# Variants of a minibinder against a hydrogenase maturation protease

The target was a hydrogenase maturation protease from Thioalkalivibrio.

Target sequence: MGNRGAAMPRQFPAQRWRILGVGSPTVGDGLGWAAIDRLRDAGFGRLVELEALDRPGPTLIDHFEPSMNVIVIDAIQAGLPPGSVRELGLDEVIAHARVASTHDLGLAETLLLARALGALPARLHLIGIEAGSATAGRAWRAAALREVAERVQVLLA

Starting binder: GERRRRIGRILEKILRKVRFEKEQHRLYGIKSPGVSGEEYDRRLDEAEREAEALIAAVPTMDPDELERRTDALSAALVRVIDPL

This is the structural model for those sequences.
Amino acid sequence: MGNRGAAMPRQFPAQRWRILGVGSPTVGDGLGWAAIDRLRDAGFGRLVELEALDRPGPTLIDHFEPSMNVIVIDAIQAGLPPGSVRELGLDEVIAHARVASTHDLGLAETLLLARALGALPARLHLIGIEAGSATAGRAWRAAALREVAERVQVLLA
Amino acid sequence: GERRRRIGRILEKILRKVRFEKEQHRLYGIKSPGVSGEEYDRRLDEAEREAEALIAAVPTMDPDELERRTDALSAALVRVIDPL
């Protein structure tokens, strides 16, 4: 009884995880995609689902399956030093969006839609990476992406 | 393809939610604050019609147009039922 059931669940994570990097090929908007690349290079793809998404709009919600825990990784502009990494609360993301402008619906508006539809996953983690200006150089990126991977590893434990 | 299928699934969720909110308002008077019951009904009727039209058009509408109109519908729905 306990031998077979306990062994199988303990060999695989009891919870399924999906990690979604949001961005675009636009210069300066690729940090979410770079985070996914870093996680793949570190071998996380053998444990969890990793996807890089091109600014998906409302269709992001289709990636929020009820049986999955979800991490969304995106670039932010919160006035911190470039490369700062933070986990964000949903209310914090919504408050930030009231002053933001985007080319599409935007992450905050999509998360509001998910909440309105009852489609938020049971666990949703939002990781923001402070983007640098086009002239800020790139020296901070490796450290930021390493920190993202460390935070993801802690969340998956 | 997959893009159309994802959009279709979102539209079905939207339509289901709109119909639910219309029924809650009809039965119990539940609505968003700051809007009259008549205006709330009108906005939900508009959202329902657009959702139905887009769902019917999923197989055939230009995918960029389908996405654009789905984004617009989504934003309109949020403003009606969960205004910031």

All structures and changes in binding reported here were computed, and none was measured.

## Variant 1: F20Y, S32P, P63V

With F20Y, S32P and P63V in place, the binder was predicted to match the parent, here the starting design. Binder positions 20 in helix 1, 32 in a loop and 63 in helix 3 had no lasting contact with the target before or after. Adding a hydroxyl, introducing one proline and removing another all took place away from the interface, which probably explained the tie. The parent was kept.

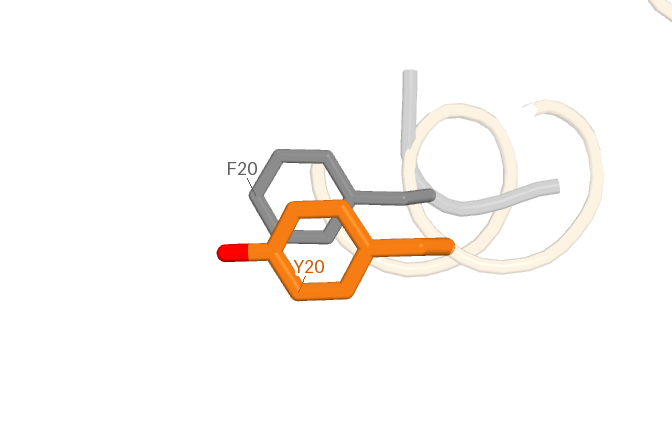
Binder change F20Y, with no target residue near enough to draw; in close-ups the old side chain is gray, the new one orange and target residues blue. Here and below, any dashes link polar atoms that lie close in one sampled model; the discussion ignores those that don't recur across predictions.

## Variant 2: L77Y

L77Y against the parent came out equivalent in predicted binding. In binder helix 3, L77 had only grazed target L113 and L117, whereas the larger tyrosine packed against both and against A116. An aromatic ring suited this nonpolar patch, but binder K17 lost its hydrogen bond to the backbone of target A116. The gain and loss may have cancelled, and the change was not retained.

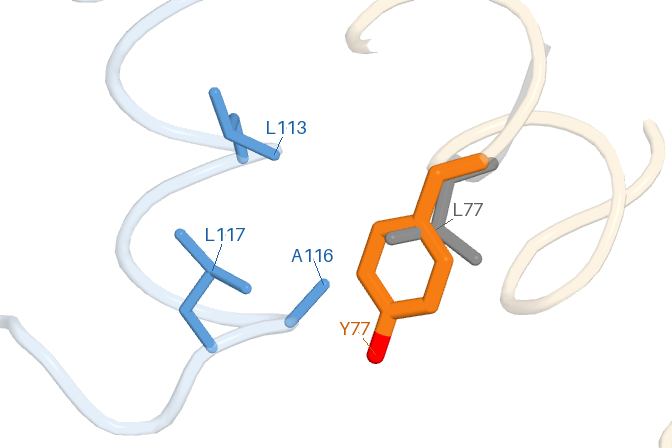
Binder change L77Y with target L113, A116 and L117.

## Variant 3: L77N, V78T, L84F

Under L77N, V78T and L84F, the predicted interface became much weaker. The binder could no longer be placed on the target with confidence, so there were no new contacts to read. In the parent, binder L77 lay at the edge of target L113 and L117, its helix 3 neighbor V78 packed against target L112 and L113, and terminal L84 rested on target L112.

Asparagine and threonine put polar groups where leucines would face them, with no obvious hydrogen-bond partner. That was a plausible cause, although the bulkier F84 could also have contributed. All three changes were discarded.

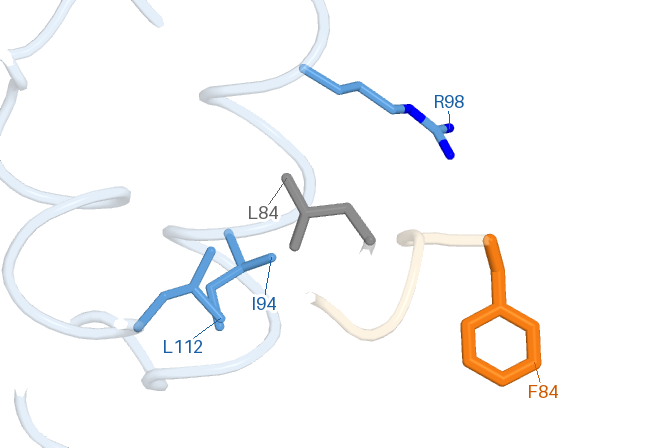
Binder change L84F, laid onto the parent's pose, with target I94, R98 and L112.

## Variant 4: L84Q

In the L84Q mutant, predicted target binding was preserved. The binder's last residue gave up its packing on target L112 and instead lay against target R98, forming a hydrogen bond with it. A polar contact seemed able to stand in for a nonpolar one at this chain end. With no clear gain, the parent stayed.

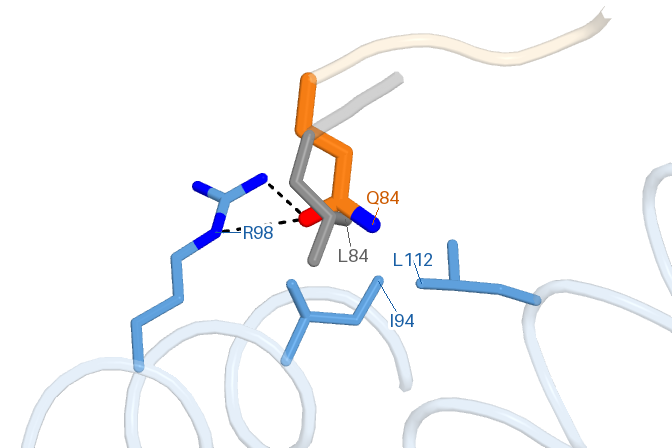
Binder change L84Q with target I94, R98 and L112.

## Variant 5: R6F, I14V, D71P

Carrying R6F, I14V and D71P, the binder was expected to attach far less firmly. In helix 1, binder R6 had packed on target T59 and D62 and formed a salt bridge with D62; phenylalanine kept only the T59 contact. Binder V14 still reached target L117, as I14 had. In helix 3, binder D71 had rested on target P58, while the proline merely brushed target G106.

The binder also shifted position, losing the packing of its R9 on target D62, the hydrogen bond from its K17 to target A116 and the salt bridge from its D82 to target R115. Removing a charge pair and putting proline into a helix were both likely liabilities, but their effects could not be separated. The variant was dropped.

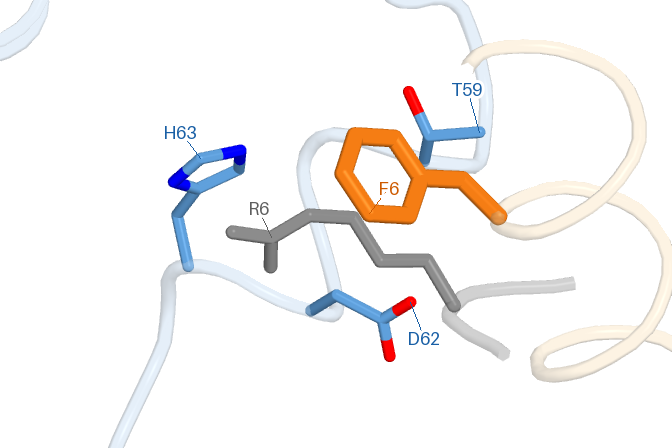
Binder change R6F with target T59, D62 and H63.

## Variant 6: R6I, K13F

With R6I and K13F in place, the binder was predicted to underperform the parent by a wide margin. No reliable bound arrangement emerged. Both changes swapped a positive side chain in helix 1 for a hydrophobic one: binder R6 had paired with target D62, and binder K13 had lightly touched target L117.

Isoleucine, like phenylalanine before it, could not form that salt bridge. The two results suggested that the arginine mattered, although each replacement came with other changes. The parent was unchanged.

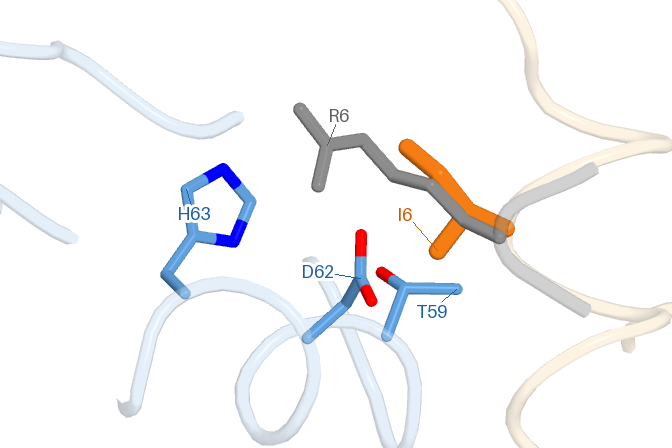
Binder change R6I with target T59, D62 and H63.

## Variant 7: E67S

E67S against the parent came out better in predicted binding. Binder E67, in helix 3, had made only glancing contact with target P56, and the shorter serine made no persistent contact. The contacts therefore did not explain the gain. One possibility was that removing a negative charge helped near a surface that included acidic target residues D62 and D104. This variant became the parent.

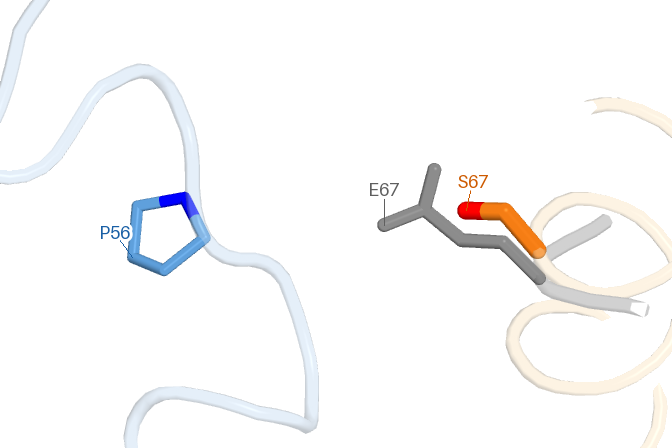
Binder change E67S with target P56.

## Variant 8: P63V, L84Q

Under P63V and L84Q, the modelled interface became neither stronger nor weaker. Binder position 63 again stayed clear of the target. In this parent, binder L84 only skimmed target R98, and glutamine skimmed R98 and L112 without the hydrogen bond seen in variant 4. The terminus appeared to be loosely engaged with either side chain. Neither change was adopted.

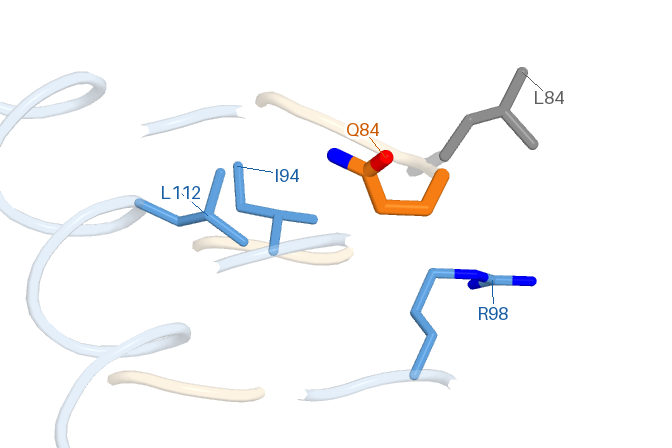
Binder change L84Q with target I94, R98 and L112.

## Variant 9: A57G, D82N, L84Q

In the A57G, D82N, L84Q mutant, predicted target binding was enhanced. Binder position 57, in helix 2, was out of contact as either residue. In the terminal loop, binder D82 had formed salt bridges with target R98 and R115, whereas neutral asparagine only brushed L112 and R115. Binder position 84 lost its faint contact with target R98.

Elsewhere, binder K13 gained packing on target L117 and binder K17 on target A116, while binder S74 left target L113. The exposed salt bridges were evidently dispensable, and closer seating of helix 1 may have outweighed them. L84Q had made no clear difference earlier, which pointed toward the other changes or the combination without singling one out. All three were carried forward.

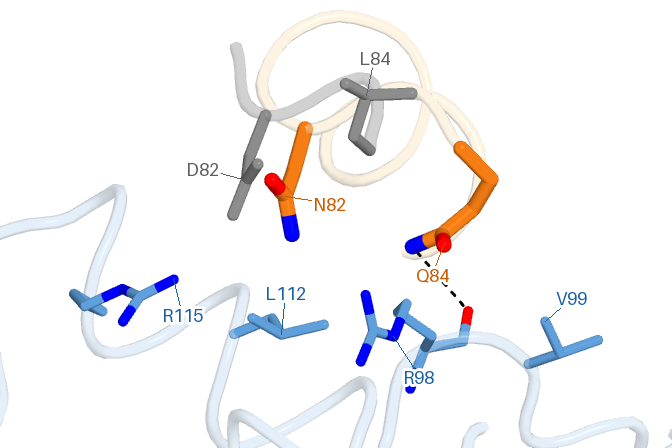
Binder changes D82N and L84Q with target R98, V99, L112 and R115.

## Variant 10: I10Q, Q84P

Carrying I10Q and Q84P, the binder was expected to attach much less firmly. Its position on the target became too uncertain to assign contacts. In the parent, binder I10 in helix 1 packed against target P58, I61 and D62, while binder Q84 had no regular partner. A polar amide in place of that nonpolar packing seemed the likelier cause, though the terminal proline could not be excluded. Both changes were set aside.

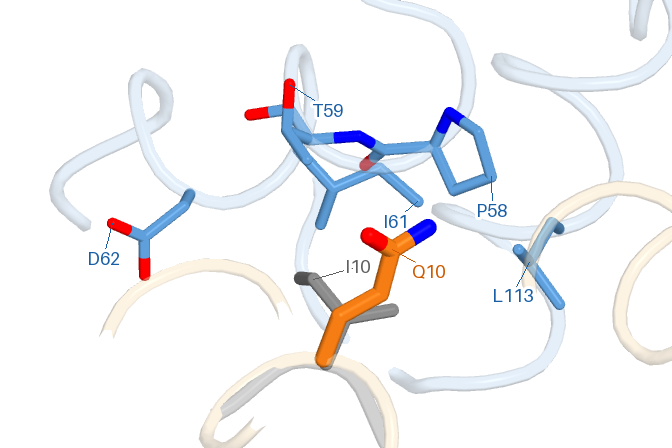
Binder change I10Q, laid onto the parent's pose, with target P58, T59, I61, D62 and L113.

## Variant 11: R49A

With R49A in place, the binder appeared to match the parent in the prediction. Binder position 49, in helix 2, did not engage the target as arginine or alanine. Unlike R6, this arginine had no target partner to lose, which probably made it expendable. The parent was retained.

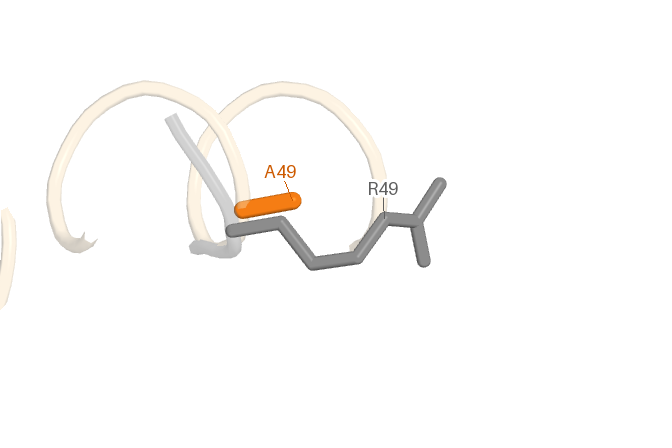
Binder change R49A, with no target residue near enough to draw.

## Variant 12: S36T, G37A, E46A

S36T, G37A and E46A against the parent came out equivalent in predicted binding. Binder position 36 lay in a loop and positions 37 and 46 in helix 2, all out of contact before and after. At the interface, binder I14 picked up target L113 and binder K17 lost its packing on target A116. This looked like a minor rearrangement, and the changes were not kept.

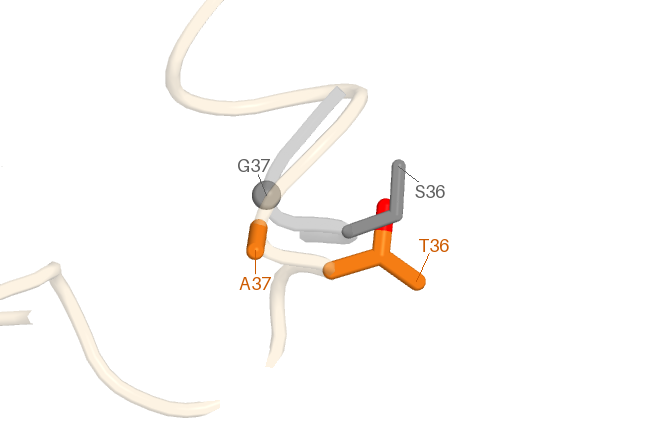
Binder changes S36T and G37A, with no target residue near enough to draw.

## Variant 13: D71T

Under D71T, the predicted interface became neither stronger nor weaker. Binder D71 in helix 3 had packed on target P58 and L105, with its negative charge close to target D104. Threonine removed that like-charge pairing and packed on P58 and D104.

Binder L77 and N82 gained packing on target L113 and L112, respectively, but binder R6 lost target T59 and binder I10 lost target P58. The losses along helix 1 may have offset any relief of repulsion. The parent stayed.

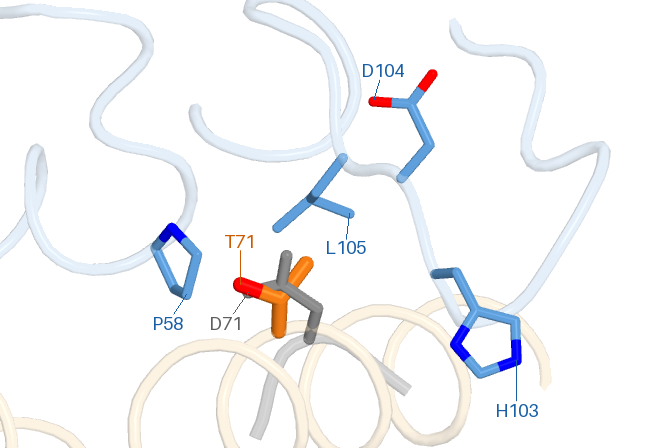
Binder change D71T with target P58, H103, D104 and L105.

## Variant 14: G37A

In the G37A mutant, predicted target binding was preserved. Neither residue at binder position 37 held a contact with the target. Alanine generally favors a helix more than glycine does, but any such benefit to helix 2 did not show in the computed binding. The change was not adopted.

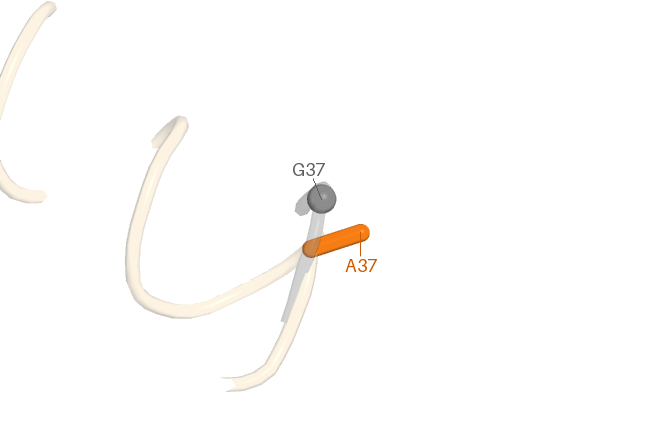
Binder change G37A, with no target residue near enough to draw.

## Variant 15: E21D, D71T

Carrying E21D and D71T, the binder was expected to attach more firmly. Binder position 21, in helix 1, had no stable target contact with either acid. Binder T71 again packed on target P58 and D104, replacing an aspartate that had touched P58 and L105 and faced the like charge of D104.

Along helix 3, binder L77 gained packing on target L113, binder V78 moved from target L112 to E109, and binder R79 reached target V99. In helix 1, binder I10 lost target P58 and binder K17 lost its hydrogen bond to the target A116 backbone. D71T alone had tied with this same parent, so the gain seemed to need E21D, by itself or in combination, for reasons its contacts did not reveal. This variant became the parent.

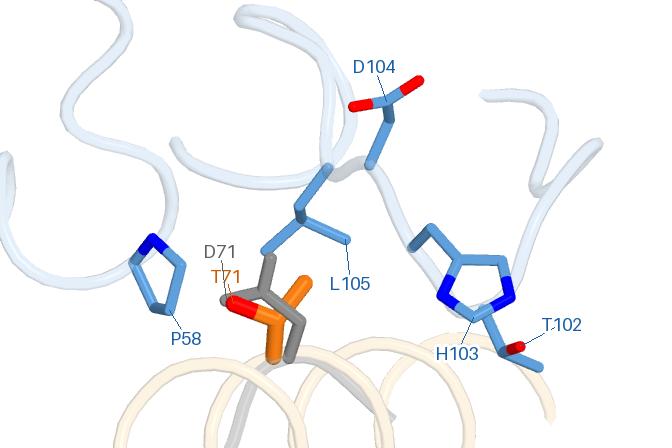
Binder change D71T with target P58, T102, H103, D104 and L105.

## Variant 16: I10V, T71D

With I10V and T71D in place, the binder was predicted to match the parent. Binder I10 had packed on target D62, and the smaller valine packed on both D62 and P58. The restored binder D71 kept target P58 but lost the threonine's contact with D104, while binder I81 gained packing on target A116.

The tie was consistent with position 10 accepting another branched nonpolar side chain, and it further suggested that threonine at 71 was not essential. The parent was kept.

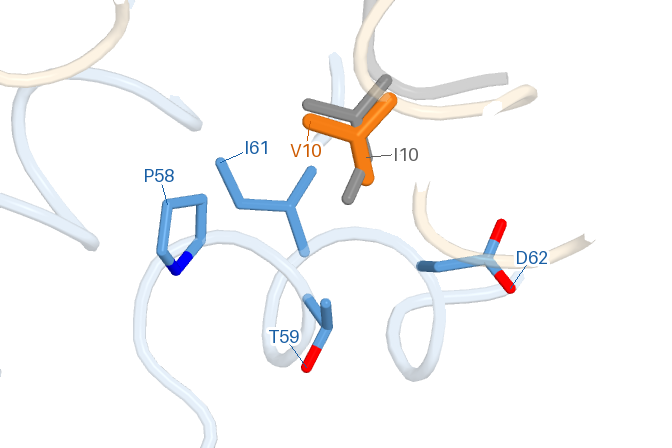
Binder change I10V with target P58, T59, I61 and D62.

## The final design

The best design was variant 15, carrying E21D, A57G, E67S, D71T, D82N and L84Q. It was predicted to bind far better than the starting design, with a confidently modelled interface.

Final binder: GERRRRIGRILEKILRKVRFDKEQHRLYGIKSPGVSGEEYDRRLDEAEREAEALIAGVPTMDPDELSRRTTALSAALVRVINPQ

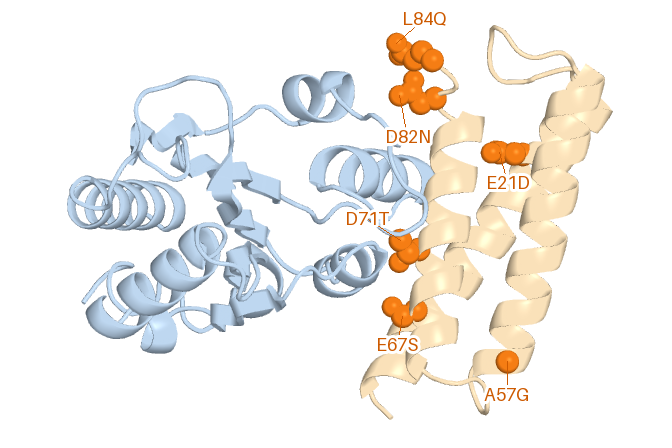
The final complex, with the target pale blue, the binder pale orange and side chains that differ from the start as orange spheres.

## What the predictions favored for this target

Binder helices 1 and 3 carried the interface. The predictions favored positive side chains facing target D62, where binder R6 and R9 formed salt bridges, and a branched nonpolar residue, isoleucine or valine, beside them at position 10.

The target's patch of L112, L113, A116 and L117 was covered mainly by nonpolar groups: binder I14, L77 and I81, along with K13 and K17, whose long side chains could supply similar packing. Position 77 also accepted tyrosine. Binder V78 packed on target V99 and E109, and binder R79 hydrogen-bonded to the V99 backbone.

At the margins, the predictions favored neutral serine over glutamate at binder position 67. Neutral residues at 71 and 82 featured in improved combinations but were not shown to help alone. Position 84 accepted leucine or glutamine, and most changes away from the interface made no clear difference.

The changes to avoid, each inferred from variants with several changes, were hydrophobic replacements for binder R6, polar residues at 10 or at 77 and 78, and proline at 71 within helix 3.